# Minibinder design review: a VOC family protein from Bacillaceae

The binder covers a surface of β-strands and adjoining loops on a VOC family protein from Bacillaceae. The strands mix polar side chains with isoleucine and cysteine, while the loops present tyrosines, acidic residues and backbone groups available for hydrogen bonding.

Target sequence: MAYFTGLLQTNLYVKDINQASKWYQDILGFTIAADYGTTVILAFGDSPSYDEGKSGIPVLCLIESKDAEAGRNTTHPVLGISKEHCKDLYDELKKNDVEVEESPSHKGHFKFYDSDGNMLEAFCPGIYD

Starting binder sequence: SREARELVELIQEAVAEYGEESPKGKKVMRTLYALVATDDPAELQALKKELDAAVNYFGQEQGVPWMRVQYLMRGIQKYVKSQ

Computed backbone of the complex, before any changes:
Amino acid sequence: MAYFTGLLQTNLYVKDINQASKWYQDILGFTIAADYGTTVILAFGDSPSYDEGKSGIPVLCLIESKDAEAGRNTTHPVLGISKEHCKDLYDELKKNDVEVEESPSHKGHFKFYDSDGNMLEAFCPGIYD
Amino acid sequence: SREARELVELIQEAVAEYGEESPKGKKVMRTLYALVATDDPAELQALKKELDAAVNYFGQEQGVPWMRVQYLMRGIQKYVKSQ
Repeated sequence: MAYFTGLLQTNLYVKDINQASKWYQDILGFTIAADYGTTVILAFGDSPSYDEGKSGIPVLCLIESKDAEAGRNTTHPVLGISKEHCKDLYDELKKNDVEVEESPSHKGHFKFYDSDGNMLEAFCPGIYD
Repeated sequence: SREARELVELIQEAVAEYGEESPKGKKVMRTLYALVATDDPAELQALKKELDAAVNYFGQEQGVPWMRVQYLMRGIQKYVKSQ
């Protein structure tokens, strides 16, 4: 048996928690799993109440920071694009004025940035098969 | 009250462990005591916001493991909902 059960959450720093939370919901379709004020837990779709990872479903945690760390991630999460959207997400994000990678080799695999400048990588599993 | 005492113990334990002498640790405790002392709904919501921020920034400055900080924020939310 492995020592670990999975990833519980990835943390991202943002300058304005309310603005960033709204952006993730409105632009990327996340839902709020828990709201602690200067910290918000986001789920990738409809989800039950947040249980601190007991369900085994990973989440994103936005953390408000007023210092230089907001928007400066040194590593980045890779978000799986749903099969339904593998061919259209890049263009949809560009249409919504999201900062996206210019001229990606494959529209199912690209980097993009959130409203605070955090880098995220979008990847459609299977595109290189 | 029981809810207030439970919250004070929860947060005080973390502040004592990670930086009781720090200015941000003192701000956390000051804000906490104000929160549990008020019975004014508007003041309660304002102090909840201040305490959440104070705990967040204390944790960031003092290197408190993030899941501990998040647990304190959950405790604050639970207390305020019980009021």

The 83-residue binder meets this surface with its third and fourth helices. Helix 3 lies by target T38 and the stretch from E64 to K66, and helix 4 spans target Q9, Y36, T39, Y50, E52 and I63. Each step makes substitutions in the working design, meaning the best binder so far. All structures and binding effects here are computed, with no experimental measurement behind them.

## 1. D52F and Y71H

The calculation favors D52F with Y71H, and both enter the working design. Binder D52 hydrogen-bonds to target T38, whereas the phenylalanine rests against target Y36. Binder Y71 has no lasting partner, but histidine touches and hydrogen-bonds to target E52. Nearby, binder R74 trades its salt bridge with that glutamate for a hydrogen bond to the target Y50 backbone. The aromatic packing, the histidine contact or both could explain the gain.

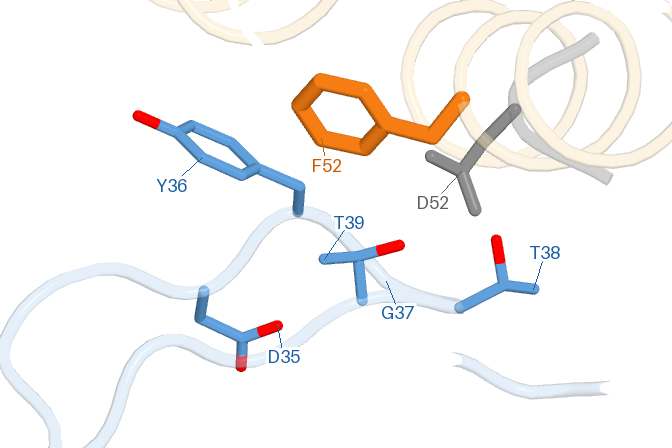
D52F beside target Y36, G37 and T38, with the old side chain in gray, the new one in orange and target residues in blue. Dashes in these pictures mark polar contacts in a single prediction; the description keeps to bonds found in a majority of the models.

## 2. W66R

W66R is predicted to bind better and is carried forward. Tryptophan lies across target T39, C61 and I63. Arginine keeps the I63 contact and hydrogen-bonds to T39, which suggests that a long chain with a polar tip suits this mixed patch of strand. Binder M67 also comes against target E52, and binder R74 returns from the target Y50 backbone to its salt bridge, so part of the benefit may be indirect.

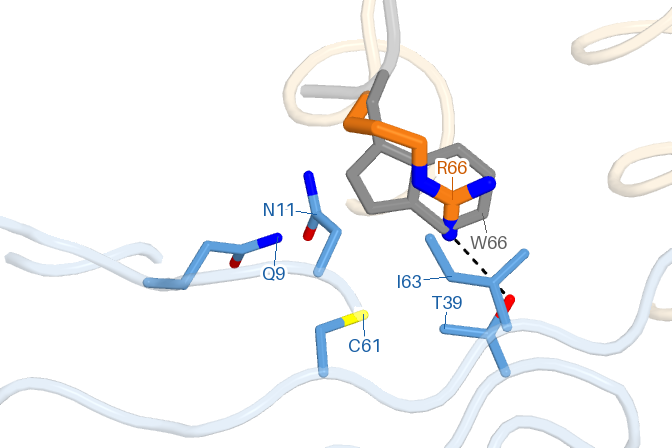
W66R among target Q9, N11, T39, C61 and I63.

## 3. N56W and Q70F

Together, N56W and Q70F are strongly disfavored, leaving the working design unchanged. Binder N56 hydrogen-bonds to target T38 and the E64 backbone, and binder Q70 to target Q9 and Y50. The variant cannot be placed reliably on the target, so its contacts are unknown. Bulky rings plausibly disrupt these polar sites, though neither substitution can be singled out.

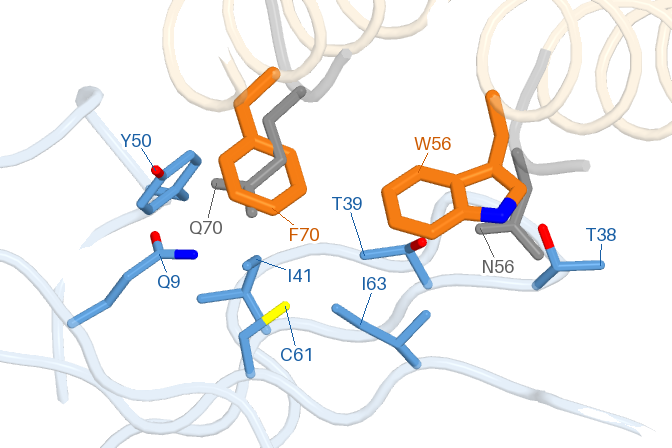
N56W and Q70F with target Q9, T38, T39, Y50 and I63.

## 4. R66Q and H71Y

R66Q with H71Y leaves predicted binding about the same, and neither is adopted. Glutamine still touches target I63 but lacks the hydrogen bond to T39. The restored tyrosine loses contact with target E52, as does binder M67. The contacts do not explain why these losses cost so little; they may be minor, or the substitutions may offset each other.

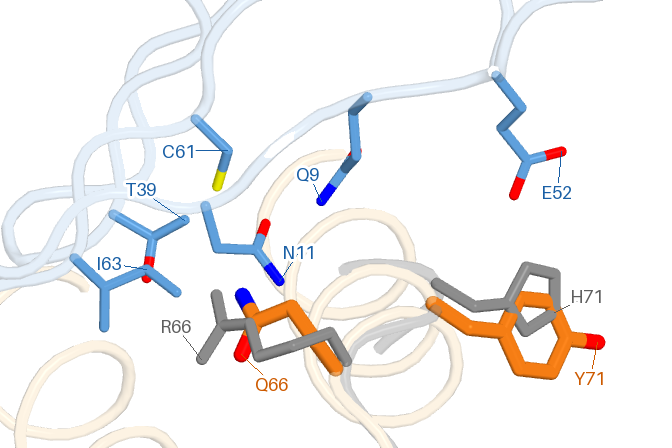
R66Q and H71Y with target T39, E52 and I63.

## 5. F52Q and H71L

The variant carrying F52Q and H71L is predicted to bind worse and is set aside. Glutamine stays against target Y36 but offers it no ring. Leucine gives up the histidine's hold on target E52, and binder M67 loses that contact too. Since similar losses are tolerated in step 4, removal of the phenylalanine is the likelier cause.

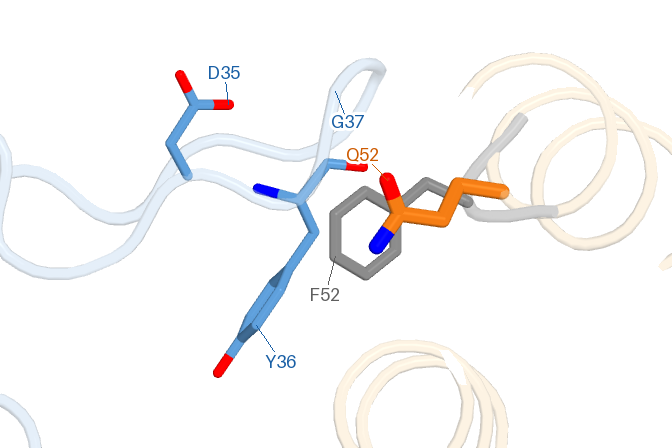
F52Q next to target D35, Y36 and G37.

## 6. F52L and A53E

F52L with A53E is disfavored, so the working design stands. Leucine maintains contact with target Y36, and glutamate leans on target T38, which alanine only grazes. On helix 4, binder M67 and H71 lose their packing with target E52, and binder R74 loses its salt bridge. Leucine may be a poorer partner for the tyrosine, or the larger residue at 53 may shift the binder.

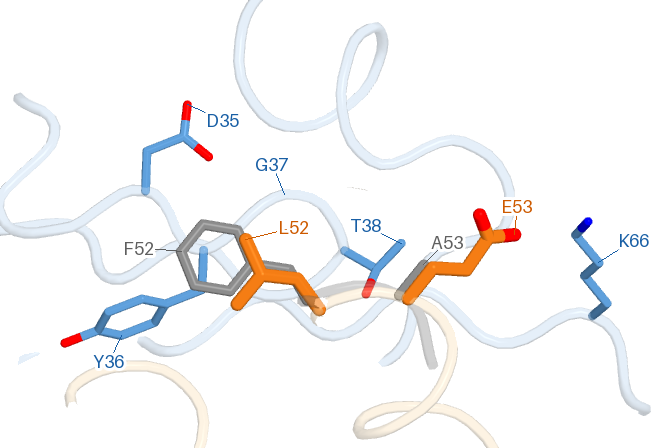
F52L and A53E near target Y36, T38 and K66.

## 7. R74K

The calculation is essentially indifferent to R74K, and arginine stays. Lysine reproduces both the packing and the salt bridge with target E52. In this setting, either long, positively charged side chain appears able to serve the acidic loop.

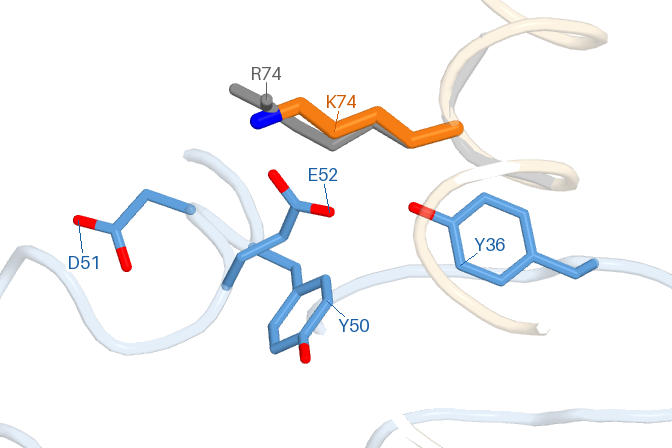
R74K alongside target Y36, Y50, D51 and E52.

## 8. A53L and M73I

Predicted binding is far worse with A53L and M73I, and the pair is dropped. Binder A53 sits just within reach of target T38, while binder M73 lies against target Y36 and T39. No dependable model of the variant complex emerges. Leucine may need more room than position 53 has, or β-branched isoleucine may fit poorly where flexible methionine sits.

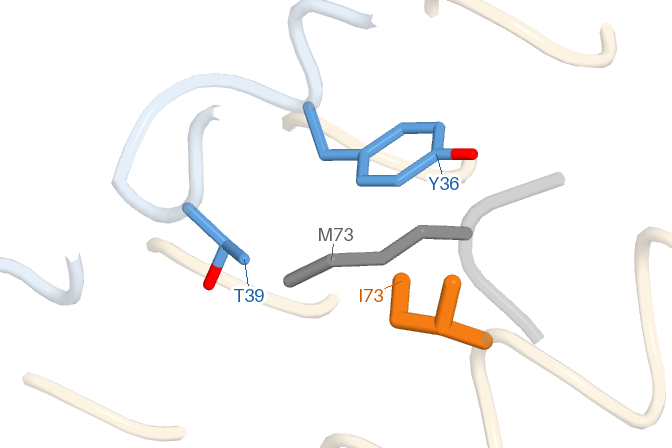
M73I facing target Y36 and T39.

## 9. N56Y

On its own, N56Y is strongly disfavored and is not kept. Tyrosine touches target T38 and I63 and still bonds to the E64 backbone, but the hydrogen bond to T38 disappears. Binder Y57 and Q60 also lose their hydrogen bonds to the target's E64–S65 segment. The ring probably pushes this part of helix 3 out of position, costing more than its added packing returns.

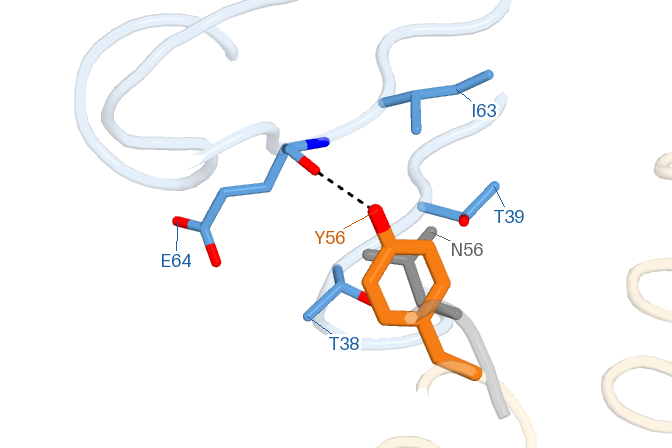
N56Y with target T38, T39, I63 and E64.

## 10. N56S and R66Y

N56S combined with R66Y is predicted to bind far worse, and neither is retained. Serine only brushes the target, without the asparagine's hydrogen bonds to T38 and the E64 backbone. Tyrosine preserves the bond to target T39 and covers C61 and I63, although binder M67 and H71 no longer pack against target E52. Serine seems too short for its site, but the tyrosine may share responsibility.

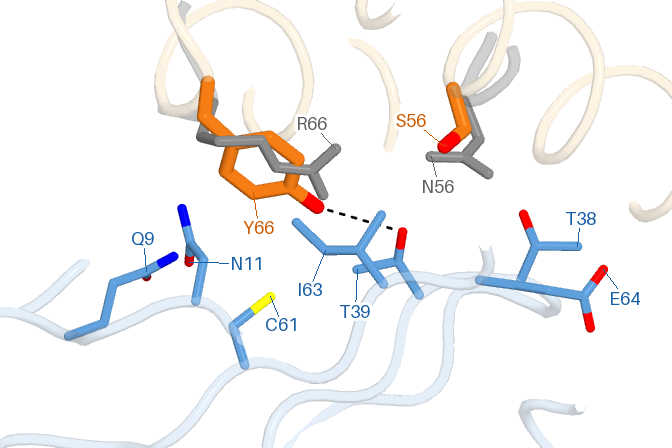
N56S and R66Y amid target T38, T39, C61, I63 and E64.

## 11. N56T and Q70V

The calculation heavily disfavors N56T with Q70V, so the working design holds. Threonine keeps the hydrogen bond to target T38 but not the one to the E64 backbone. Valine touches target Y50, yet its side chain cannot replace the glutamine's hydrogen bonds to Q9 and Y50. Both substitutions exchange an amide for a compact, branched side chain, and lost polar links at either site could account for the drop.

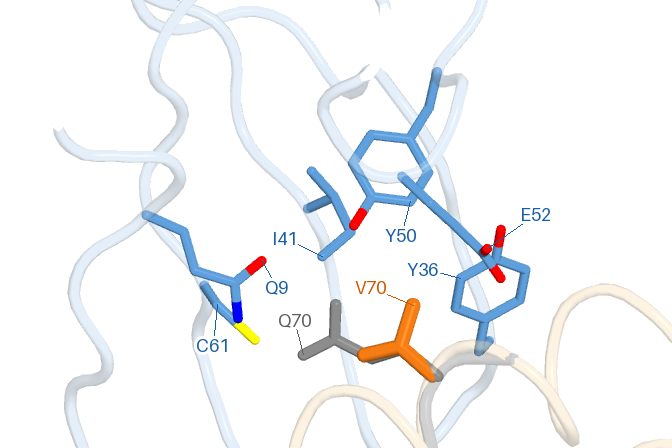
Q70V surrounded by target Q9, Y36, I41 and Y50.

## 12. N56R and M67L

With N56R and M67L, predicted binding falls sharply, and the variant is discarded. Arginine hydrogen-bonds to target T38 and the E64 backbone, yet binder Y57 and Q60 lose their bonds to target E64 and S65, as in step 9. Leucine gives up the methionine's contact with target E52 and merely skims Q9 and Y50. The repeated pattern suggests that a large residue at 56 unsettles its neighbors even when it finds partners itself.

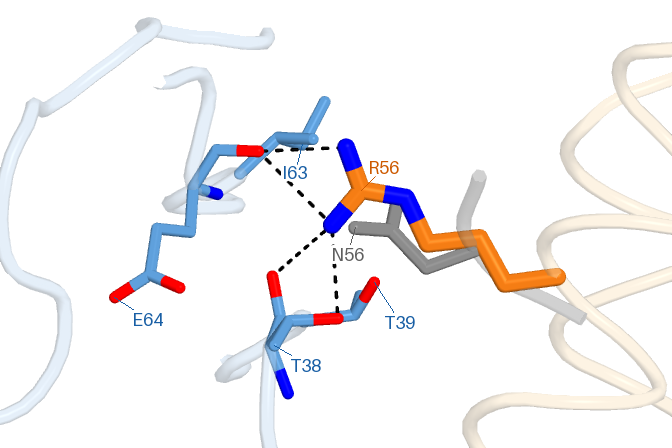
N56R beside target T38, T39, I63 and E64.

## 13. Q70L and Q77V

Q70L and Q77V are disfavored as a pair and go no further. Leucine nestles among target Y36, I41 and Y50 in place of the hydrogen bonds to Q9 and Y50. Valine stays on target Y36 without the bond to the D35 backbone. Binder R66 and M73 also lose their interactions with target T39. The added hydrophobic contact apparently does not repay these losses.

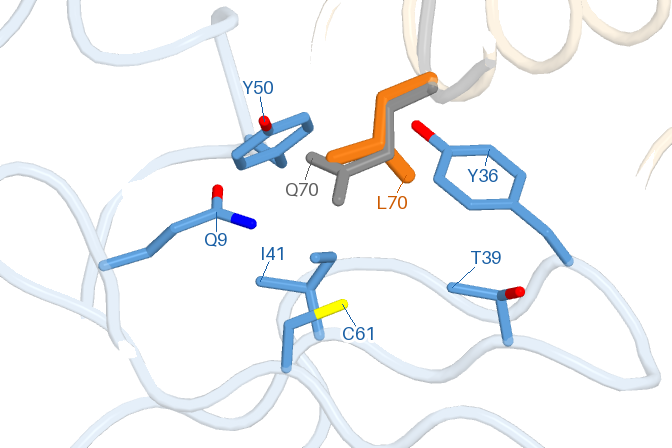
Q70L among target Q9, Y36, I41 and Y50.

## 14. F52L and Q60R

F52L with Q60R is predicted to bind much worse, and the working design is unchanged. Leucine again touches target Y36. Arginine keeps a hydrogen bond to target S65, reaches Y13 and forms salt bridges with D67 and E69, but abandons the E64 backbone. Binder N56 also loses its hydrogen bond to target T38. The new charge pairs seem unable to offset the disturbed polar network, the missing phenylalanine ring or both.

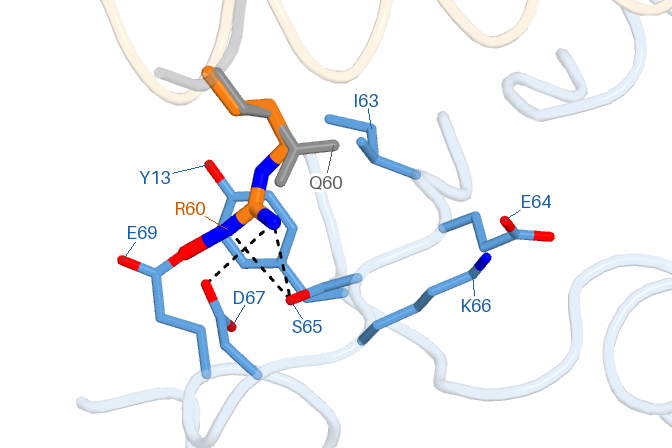
Q60R near target Y13, E64, S65, D67 and E69.

## 15. K78R

K78R makes no appreciable difference to predicted binding, so lysine remains. Neither side chain engages the target consistently. A neutral result fits a swap that preserves charge outside the contact surface.

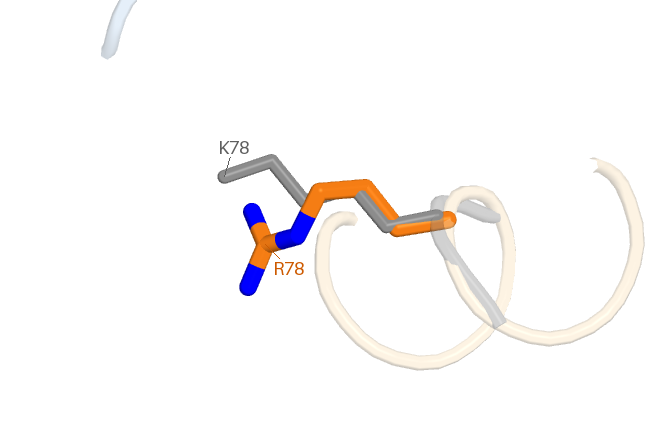
K78R on the binder, with no target residue near enough to be shown.

## 16. M73L and Q77D

M73L with Q77D is favored by the calculation, and both join the working design. Leucine keeps the methionine's contacts with target Y36 and T39. Aspartate remains against Y36 but loses the glutamine's bond to the target D35 backbone. Binder R74 exchanges its salt bridge with target E52 for packing and a backbone hydrogen bond at Y50. Leucine may fill the site with less flexibility to lose, but the contacts do not settle which substitution helps.

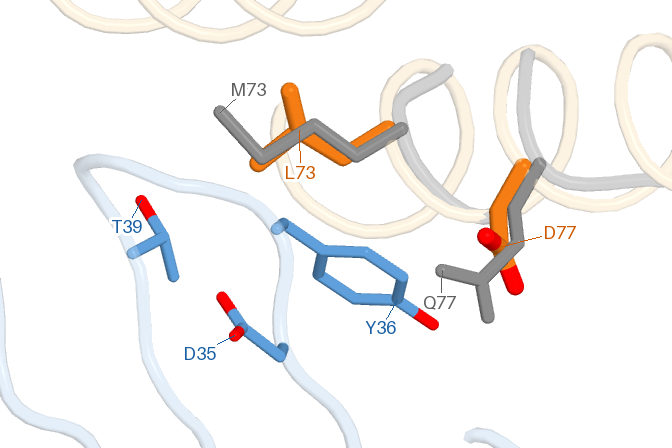
M73L and Q77D beside target D35, Y36 and T39.

## 17. Y57D and R66Q

Y57D plus R66Q is predicted to bind worse than the updated working design and is not adopted. Binder Y57 hydrogen-bonds to target E64 and rests on target K66, whereas aspartate finds no stable partner. Glutamine again keeps target I63 but loses the bond to T39. Binder N56 shifts from the target E64 backbone toward Y36 and T39, and binder Q60 releases target S65. Because R66Q is tolerated within the step 4 pair, Y57D is the more probable cause.

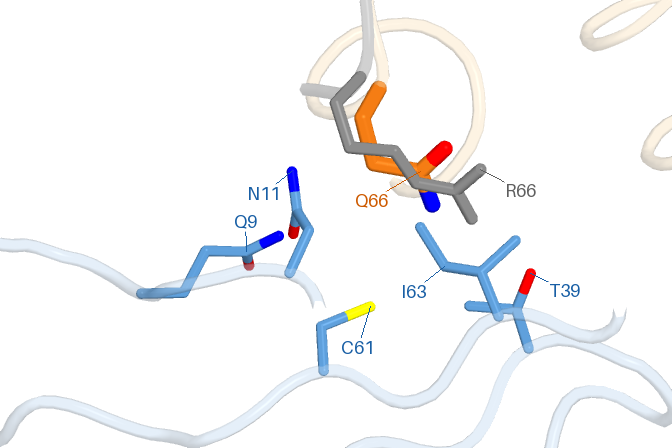
R66Q with target Q9, N11, T39, C61 and I63.

## 18. F52L and L73R

The combination of F52L and L73R is strongly disfavored, and the working design stays. Binder F52 and L73 both contact target Y36, with L73 also touching T39. The variant's placement is too uncertain to read contacts from. Putting a charge into the packed site at 73 is a plausible cause, perhaps compounded by losing the ring at 52.

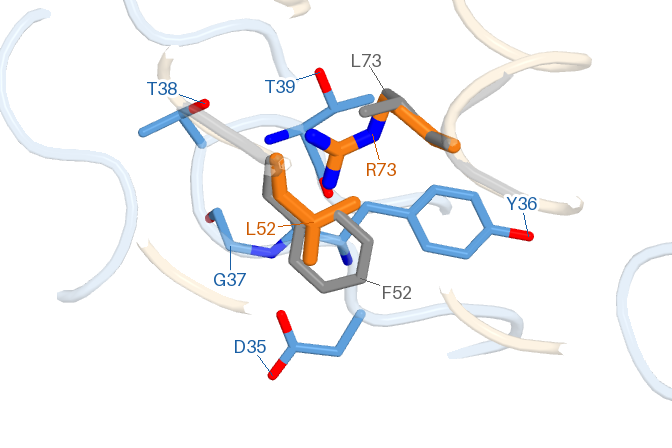
F52L and L73R laid onto the earlier design's pose, near target Y36, T38 and T39.

## The final design and what the target wants

The best design is the one from step 16. It carries D52F, W66R, Y71H, M73L and Q77D, has a confidently modelled interface, and is predicted to bind far better than the start.

Final binder sequence: SREARELVELIQEAVAEYGEESPKGKKVMRTLYALVATDDPAELQALKKELFAAVNYFGQEQGVPRMRVQHLLRGIDKYVKSQ

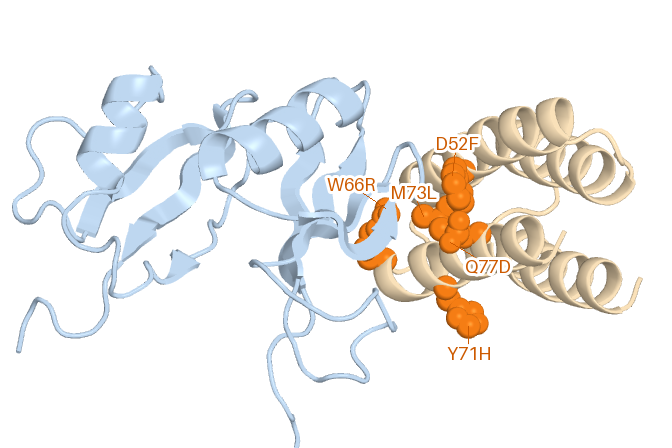
The whole final complex, with the target in pale blue, the binder in pale orange and side chains that differ from the start as orange spheres.

On helix 3, the predictions favor an intact polar network. Binder N56 links target T38 to the E64 backbone, while binder Y57 and Q60 hold the target stretch from E64 to K66. Every variant replacing N56, whether with a larger or a more compact residue, is predicted to bind far worse, although only N56Y isolates the position. On helix 4, the predictions similarly favor glutamine at 70 for hydrogen bonding to target Q9 and Y50. Its hydrophobic replacements, all tested in pairs, are disfavored.

Around target Y36, the favored arrangement is an aromatic ring at binder 52, leucine at 73 and aspartate at 77, again on evidence from paired substitutions. Over target T39 and I63, arginine at binder 66 is preferred to tryptophan. The side facing target Y50 and E52 looks more permissive: lysine can stand in at binder 74, and histidine at 71 is not shown to be essential.

The predictions argue against resizing binder 56, removing the amide at 70, or placing a charged or β-branched residue at 73. They also warn against judging a substitution by its own new contacts, since several disfavored variants gain packing or salt bridges while neighboring hydrogen bonds are lost.